The target was a tyrosine-type recombinase/integrase from Deinococcus.

Target sequence: MAAPRDRALILLCAHGGLRIEEALQLTWKDLDLPGGVLTVQHGTGGKTRRVTLTRTLITALQVLPQEGPVIGSTQTAARQRLQVIAKRAETRYRGWHAFRHYAGTRLVRQTGSFEYAARHLGHSSIETTRVYAKWSDQALNDALAGW

Starting binder sequence: SDDDEEAERLSARLKRLLQLPPGSPELKRRLEELKRALKAAGGKSPLIRFVEIYASWVNDDVAAEIVEAVLQ

Structure prediction before any mutation:
């Protein structure tokens, strides 16, 4: 069973889609647990973004002491704990980025929208919906014809 | 118009691609086929960014085992 802060950190990445450095920098001011929203203050490019929290993630955060840091760890310590967790689970690990990728595929499956998932993970400049509506590239159409 | 109809058919095919399970060999194969076609067409389509990002997500399936252990 994972320690409460380790569980919360994993879920911040796996459900919330946060980068490890974003999750380690969280303060309680960034969280609106009753409203189910987390604000990432300085993501990539210095932009803020809002992330909707799952009920599982809200519960995992609610059991933490609401004083001091949310996680209270360094990247080095978090990396070491992930290695231990993965060894106990007898699975390979790919670092903290794999949990963000898990969040991405989960969001696409839940919403049917790559654009929604990409935006909530902080990928700017991805506007694929208009591309679908305007696509006329014959090579791409040929590749998809057999699908 | 013909362009609008073609775009709708492409959109529907891509949406079906997104419904495939992330661990599916079919999804991985189709993403590789799409990536090759986009690069052969010059690599300028915005869809190349979609394919590169989504393929990277589906190739990191090992996180699911750890997430499920945490969710007990």
């Amino acid at each position: 069973m994972a320690a409460p802060r380790d569980r919360a950190l994993i879920l911040l990445c796996a459900h919330g889609g946060l980068r490890i450095e974003e999750a380690l920098q969280l303060t309680w001011k960034d969280l609106d647990l009753p409203g189910g929203v987390l604000t990432v203050q300085h993501g990539t490019g210095g932009k803020t973004r809002r992330v909707t929290l799952t009920r599982t993630l809200i519960t995992a955060l609610q059991v933490l002491p609401q004083e001091g840091p949310v996680i209270g760890s360094t990247q080095t310590a978090a990396r070491q704990r992930l290695q231990v967790i993965a060894k106990r689970a007898e699975t390979r690990y790919r670092g903290w980025h794999a949990f963000r990728h898990y969040a991405g595929t989960r969001l696409v499956r839940q919403t049917g929208s790559f654009e929604y998932a990409a935006r909530h993970l902080g990928h700017s400049s991805i506007e694929t919906t208009r591309v679908y509506a305007k696509w006329s590239d014959q090579a791409l159409n040929d590749a998809l014809a057999g699908w | 118009s013909d362009d609008d109809e073609e775009a709708e058919r492409l959109s529907a095919r891509l949406k079906r691609l997104l419904q495939l399970p992330p661990g599916s060999p079919e999804l991985k194969r189709r993403l590789e086929e799409l990536k090759r076609a986009l690069k052969a067409a010059g690599g300028k389509s915005p869809l190349i960014r979609f394919v590169e990002i989504y393929a990277s997500w589906v190739n990191d399936d090992v996180a699911a085992e750890i997430v499920e252990a945490v969710l007990q």

All structures and outcomes described here were predicted by computation, and none was measured in an experiment.

## Variant 1: positions 64 and 67

The first variant changed alanine 64 to valine and valine 67 to isoleucine in the binder's fourth helix. Both original residues lay against the target's Tyr102, and Val67 also met Phe99. The pair ranked worse than the starting binder, which remained the working design. No reliable binding arrangement emerged. Extra bulk may have crowded these aromatic rings, although neither substitution could be blamed individually.

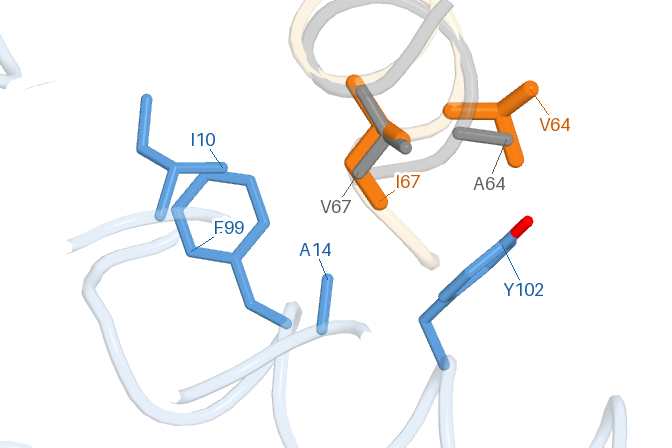
Alanine 64 to valine and valine 67 to isoleucine, with old side chains in gray, new ones in orange, and target residues Ile10, Ala14, Phe99 and Tyr102 in blue. Here and below, any dashes link polar atoms that lie close in one sampled model; only those that persist from model to model count as bonds in the text.

## Variant 2: position 34

In the binder's second helix, leucine 34, which touched the target's Trp147, was changed to phenylalanine. Predicted affinity was essentially unchanged, and the substitution was not kept. Phe34 found no lasting partner, and the binder repositioned, with its first helix reaching target residues Gly112 and Phe114 while contacts elsewhere lapsed. Gains and losses may have balanced.

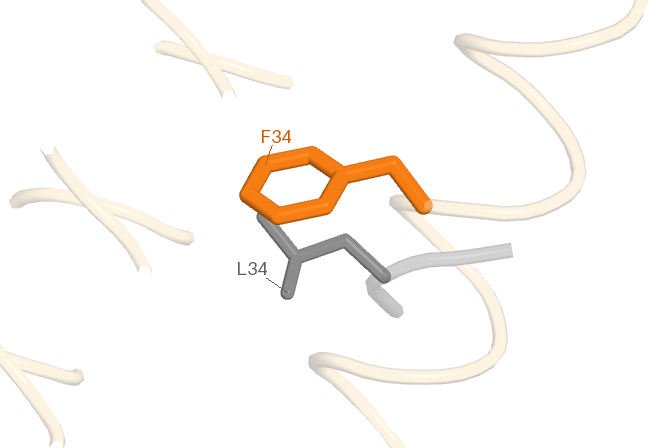
Leucine 34 to phenylalanine, with the old binder superimposed on the new pose and no target residue near enough to show.

## Variant 3: positions 54 and 71

Tyrosine 54 to phenylalanine, in the third helix, was combined with leucine 71 to glutamate, in the fourth. Tyr54 had rested against the target's Val108 and Phe114, and Leu71 against its Leu11. This variant ranked better and became the working design.

As the binder settled into a new position, Phe54 kept the tyrosine's partners and added target residues Gly104 and Ala117. Glu71 formed a hydrogen bond with the target's His15 and a salt bridge with its Arg106. Removing a hydroxyl plausibly suited the nonpolar patch, and adding a carboxylate suited the basic one, but their contributions could not be separated.

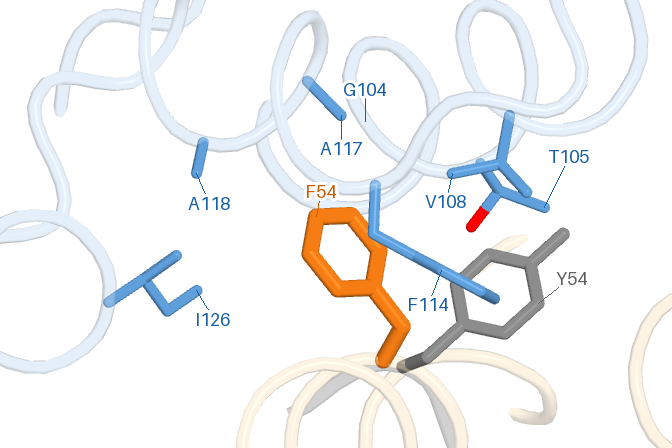
Tyrosine 54 to phenylalanine, shown with target residues including Gly104, Val108, Phe114 and Ala117.

## Variant 4: positions 57 and 60

Next came tryptophan 57 to leucine, in the third helix, and aspartate 60 to tyrosine, in the following loop. Trp57 had contacted the target's His101 and Leu121, while Asp60 hydrogen-bonded to His101. Predicted affinity decreased, so the pair was dropped. In the displaced binder, Leu57 reached only Leu121, and Tyr60 touched His101 without the hydrogen bond. Losing either the broad indole ring or the polar interaction could have been responsible.

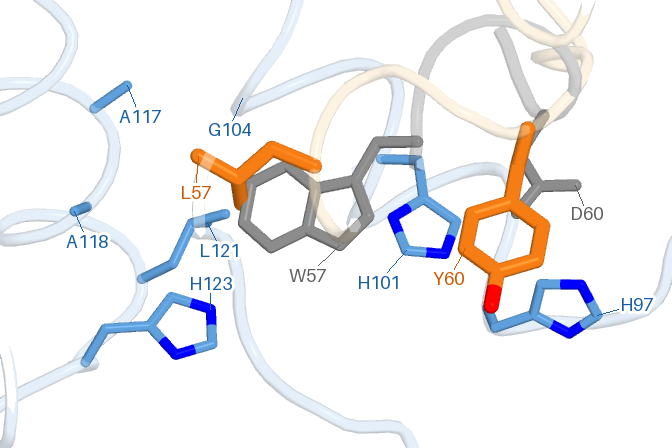
Tryptophan 57 to leucine and aspartate 60 to tyrosine, near target residues including His101 and Leu121.

## Variant 5: positions 50 and 60

This variant changed phenylalanine 50 to lysine and aspartate 60 to lysine. Phe50, in the third helix, had lain against the target's Phe114 and Ile126, and Asp60 had its hydrogen bond to His101. The result was expected to be a far weaker binder and was discarded. Its placement on the target was too uncertain to assign contacts. A charge at the hydrophobic site of position 50, a charge reversal at position 60, or both may have disrupted the interface.

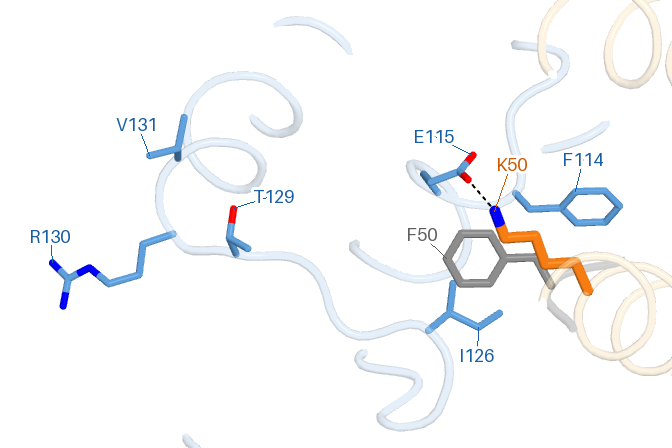
Phenylalanine 50 to lysine, shown with target residues including Phe114, Ile126 and Arg130.

## Variant 6: position 66

Isoleucine 66, on the fourth helix, nestled among target residues Ile85, Ala86, Thr91 and Phe99. Changing it to lysine was expected to reduce affinity, and isoleucine stayed. Lys66 retained only Thr91 from that group and picked up the target's Tyr93. A flexible, charged side chain was probably a poor filling for this largely nonpolar pocket.

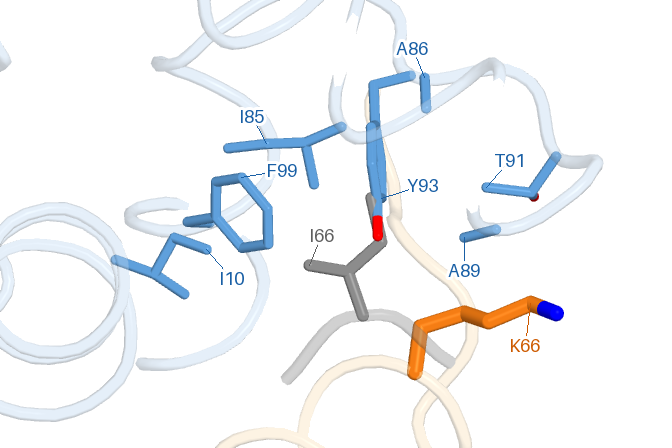
Isoleucine 66 to lysine, among target residues including Ile85, Ala86, Thr91, Tyr93 and Phe99.

## Variant 7: position 61

Aspartate 61, a binder loop residue that formed a salt bridge with the target's Arg109, was changed to glutamine. The variant ranked about level with the working design and was not adopted. Gln61 made no persistent contact, suggesting that the salt bridge had contributed little, as is common for ion pairs exposed to water.

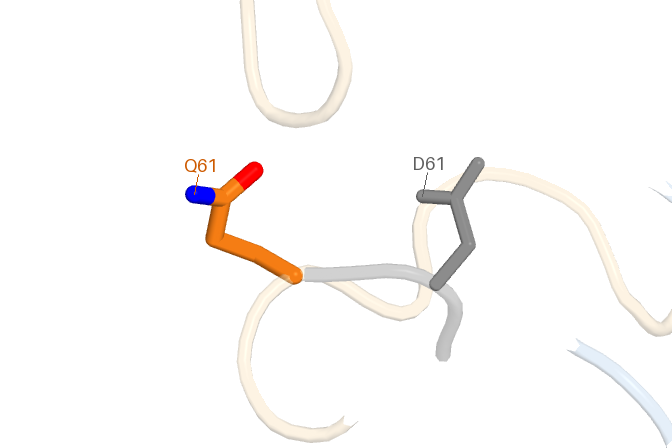
Aspartate 61 to glutamine, with the old binder overlaid on the new pose and no target residue within drawing range.

## Variant 8: positions 15 and 57

Lysine 15 to glutamine, in the first helix, accompanied tryptophan 57 to threonine. Lys15 had hydrogen-bonded to the backbone of the target's Gly112, and Trp57 had touched its His101 and Leu121. Together the substitutions were expected to hurt, and neither was retained. Gln15 preserved the hydrogen bond and added the target's Phe114, whereas Thr57 lost Leu121. The binder's Phe54 also separated from target Val108. The much smaller side chain at position 57 was the likelier cause, though it was not tested alone.

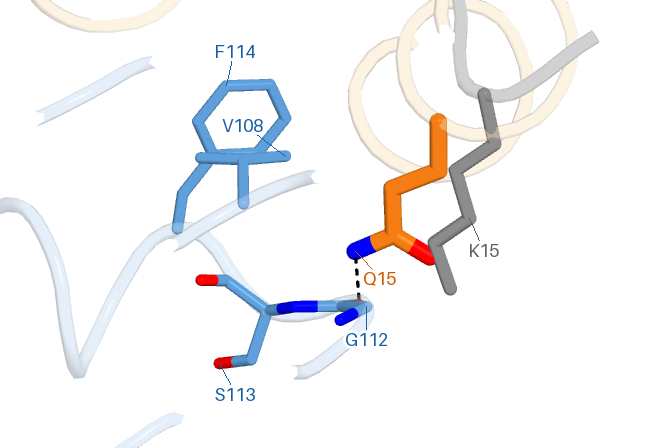
Lysine 15 to glutamine, beside target residues Val108, Gly112, Ser113 and Phe114.

## Variant 9: position 50

The binder's phenylalanine 50, still against the target's Phe114 and Ile126, was changed to methionine. Predicted affinity increased greatly, making this the working design. Met50 touched the same residues, so the contacts alone did not explain the gain. Its flexible, unbranched side chain may have fitted the site more comfortably than a rigid ring while remaining nonpolar, unlike the earlier lysine.

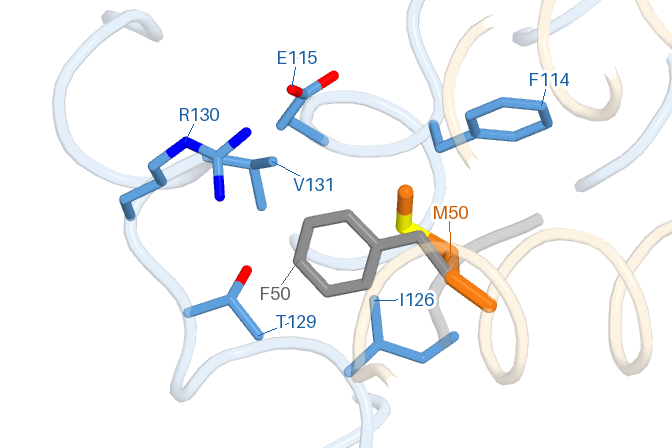
Phenylalanine 50 to methionine, shown with target residues including Phe114 and Ile126.

## Variant 10: position 57

Here tryptophan 57 was changed to phenylalanine. In the working design it hydrogen-bonded to the target's His101 and also lay against Leu121 and His123. The variant ranked far worse and was rejected. Phe57 kept only a contact with His101, without the hydrogen bond. An aromatic ring was apparently insufficient: like leucine and threonine, phenylalanine lacks both the reach of the indole and its NH group.

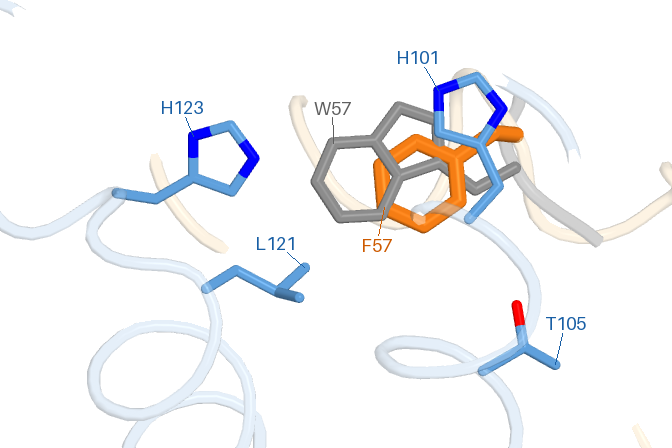
Tryptophan 57 to phenylalanine, with target residues His101, Thr105, Leu121 and His123.

## Variant 11: position 14

On the first helix, leucine 14, which touched the target's Phe114, was changed to valine. This was expected to give a weaker binder, so leucine was retained. Val14 still reached Phe114, but the binder's Lys15 no longer did, and its Gln19 lost a hydrogen bond to the backbone of target Arg109. Valine is shorter and less favorable in helices, which may have unsettled this stretch.

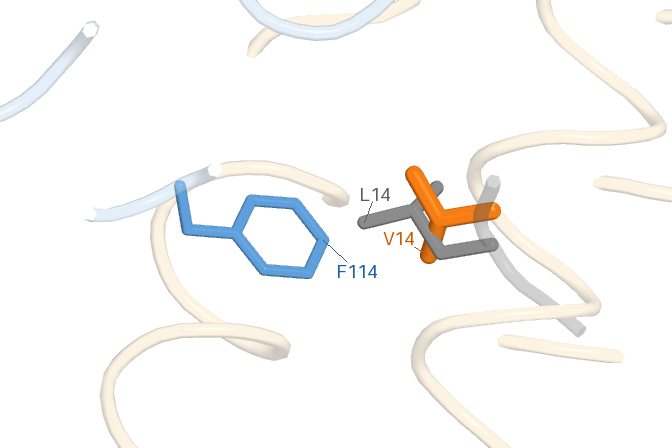
Leucine 14 to valine, next to the target's Phe114.

## Variant 12: position 56

Serine 56, in the third helix, had no consistent contact with the target. Changing it to glutamate was expected to enhance affinity, and the variant became the working design.

Glu56 hydrogen-bonded to the target's His101 through its backbone. Meanwhile, the binder's Ser11 gained hydrogen bonds to target Glu115 and the backbone of Phe114, while its Lys15 and Leu18 lost theirs to Gly112 and Arg109. Because the new side chain had no evident partner, the benefit was probably indirect, perhaps arising from glutamate's greater helix propensity.

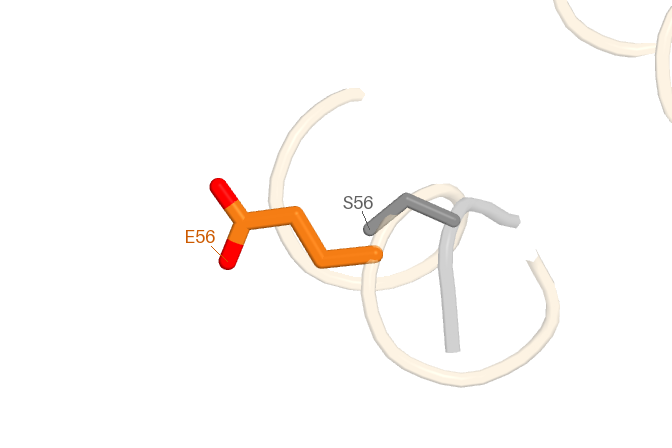
Serine 56 to glutamate, with no target residue close enough to appear.

## Variant 13: position 69

Alanine 69, a fourth-helix residue without a regular target partner, was changed to arginine. Predicted affinity fell, and the working design stood. Arg69 reached the target's Ala89, but the binder moved and its Ser11 lost the contacts with target residues 113 to 115. That loss, or repulsion from the target's nearby Arg88, may have outweighed the contacts gained.

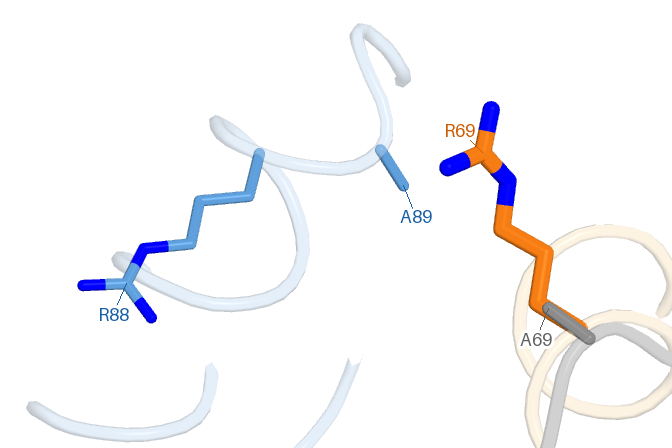
Alanine 69 to arginine, near target residues Arg88 and Ala89.

## Variant 14: position 18

Leucine 18 of the first helix sat against the target's Thr105, Val108 and Arg109. Its replacement with arginine was expected to reduce affinity sharply and was not carried forward. Arg18 contacted only Arg109. The substitution probably sacrificed hydrophobic packing while bringing like charges together, and new hydrogen bonds from the binder's Asn59 and Asp60 did not appear to compensate.

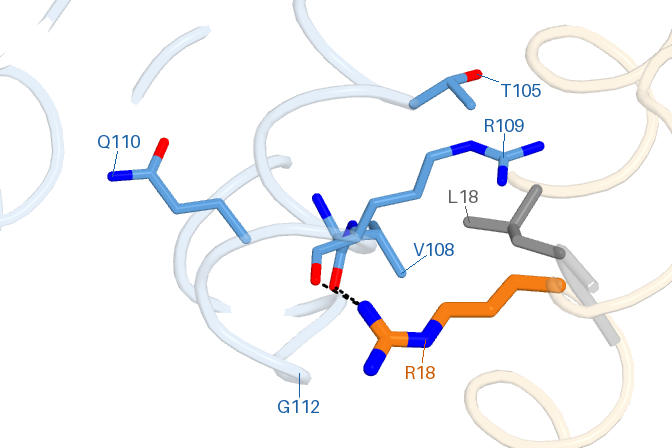
Leucine 18 to arginine, with target residues including Thr105, Val108 and Arg109.

## Variant 15: positions 7 and 11

Alanine 7 to phenylalanine and serine 11 to asparagine were introduced together in the first helix. Ala7 had only grazed the target's Glu115, while Ser11 touched Ser113 and hydrogen-bonded to Glu115 and the Phe114 backbone. The pair made little difference to predicted affinity and was set aside. Asn11 reproduced the serine's interactions, and Phe7 reached the target's Arg130. That added contact may have been worth little, or been offset by losses at binder residues Lys15 and Ile66.

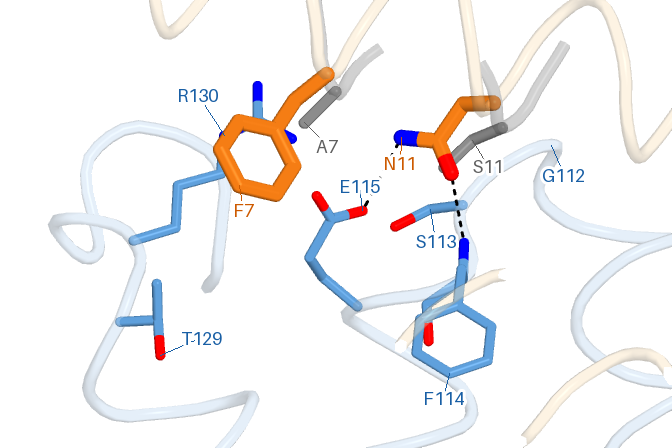
Alanine 7 to phenylalanine and serine 11 to asparagine, near target residues including Ser113, Phe114, Glu115 and Arg130.

## Variant 16: positions 46 and 65

Proline 46 to serine, early in the third helix, was paired with glutamate 65 to lysine, in the fourth. Pro46 had no stable target contact, and Glu65 only brushed the target's Thr91. The combination was expected to help and became the working design. Ser46 met the target's Thr128, and Lys65 hydrogen-bonded to the backbone of its Ala89. Either new interaction could have contributed, since this comparison did not separate them.

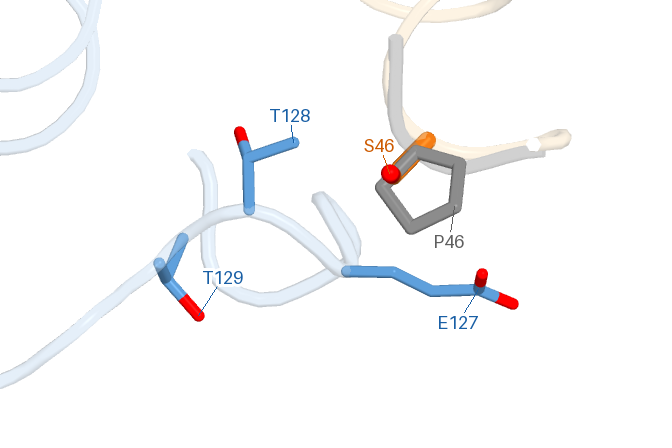
Proline 46 to serine, beside target residues Glu127, Thr128 and Thr129.

## Variant 17: position 46

The binder's serine 46, in contact with the target's Thr128, was changed back to proline, leaving Lys65 in place. This variant ranked far worse, so serine stayed. Pro46 made no lasting contact, and the binder's Ser11 and Lys15 lost their packing against target Ser113 and Arg109. The reversal showed that Ser46 mattered in this background, perhaps because proline's rigid ring hindered the approach to the target's loop. The separate value of Lys65 remained unknown.

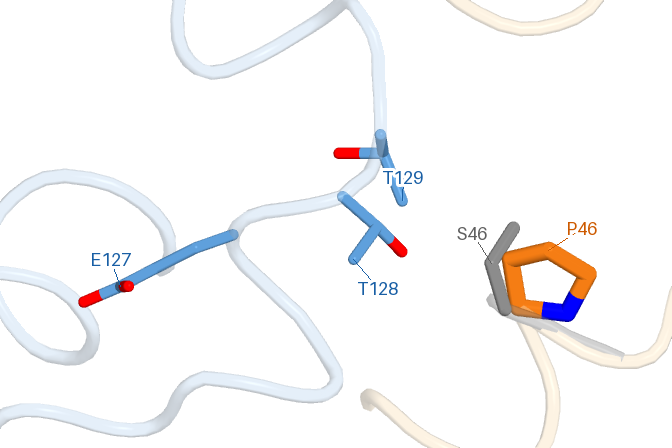
Serine 46 to proline, beside target residues Glu127, Thr128 and Thr129.

## The resulting design

The best design overall was variant 16, which ranked far better than the starting binder and had a confidently predicted interface. It carried proline 46 to serine, phenylalanine 50 to methionine, tyrosine 54 to phenylalanine, serine 56 to glutamate, glutamate 65 to lysine and leucine 71 to glutamate.

Final binder sequence: SDDDEEAERLSARLKRLLQLPPGSPELKRRLEELKRALKAAGGKSSLIRMVEIFAEWVNDDVAAKIVEAVEQ

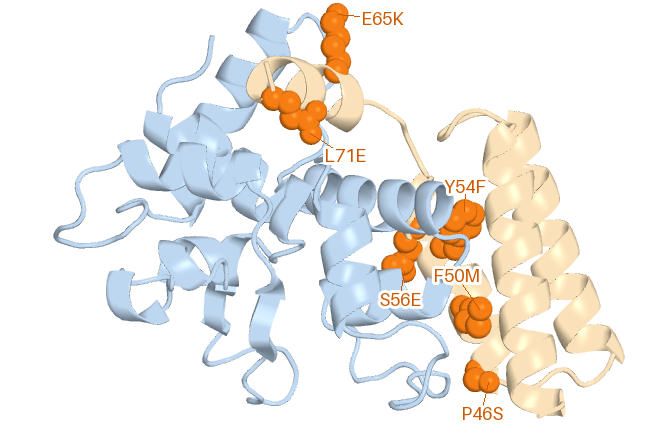
The whole final complex, with the target in pale blue, the binder in pale orange and the side chains that differ from the start as orange spheres.

The predictions favored a nonpolar core over the target's Val108 and Phe114, supplied by binder residues Leu18, Met50, Ile53, Phe54 and Trp57. Position 57 called for tryptophan, spanning the target's His101 to Leu121, and position 50 did best with flexible methionine. Around the target's Phe99 and Tyr102, the predictions favored Ile66 in its hydrophobic pocket and the compact pair of Ala64 and Val67.

Polar residues were favored around these patches: Ser46 beside target Thr128, serine or asparagine at position 11 by the Phe114 backbone, and glutamate at position 56. Asp60 near target Arg94, Lys65 near Ala89 and Glu71 near His15 and Arg106 also suited their surroundings, although they, like Phe54, were never tested singly.

The predictions argued against shrinking Trp57 or Leu14, enlarging positions 64 and 67 together, placing proline at position 46, and introducing positive charge at positions 18, 66 or 69, or at 50 and 60 together.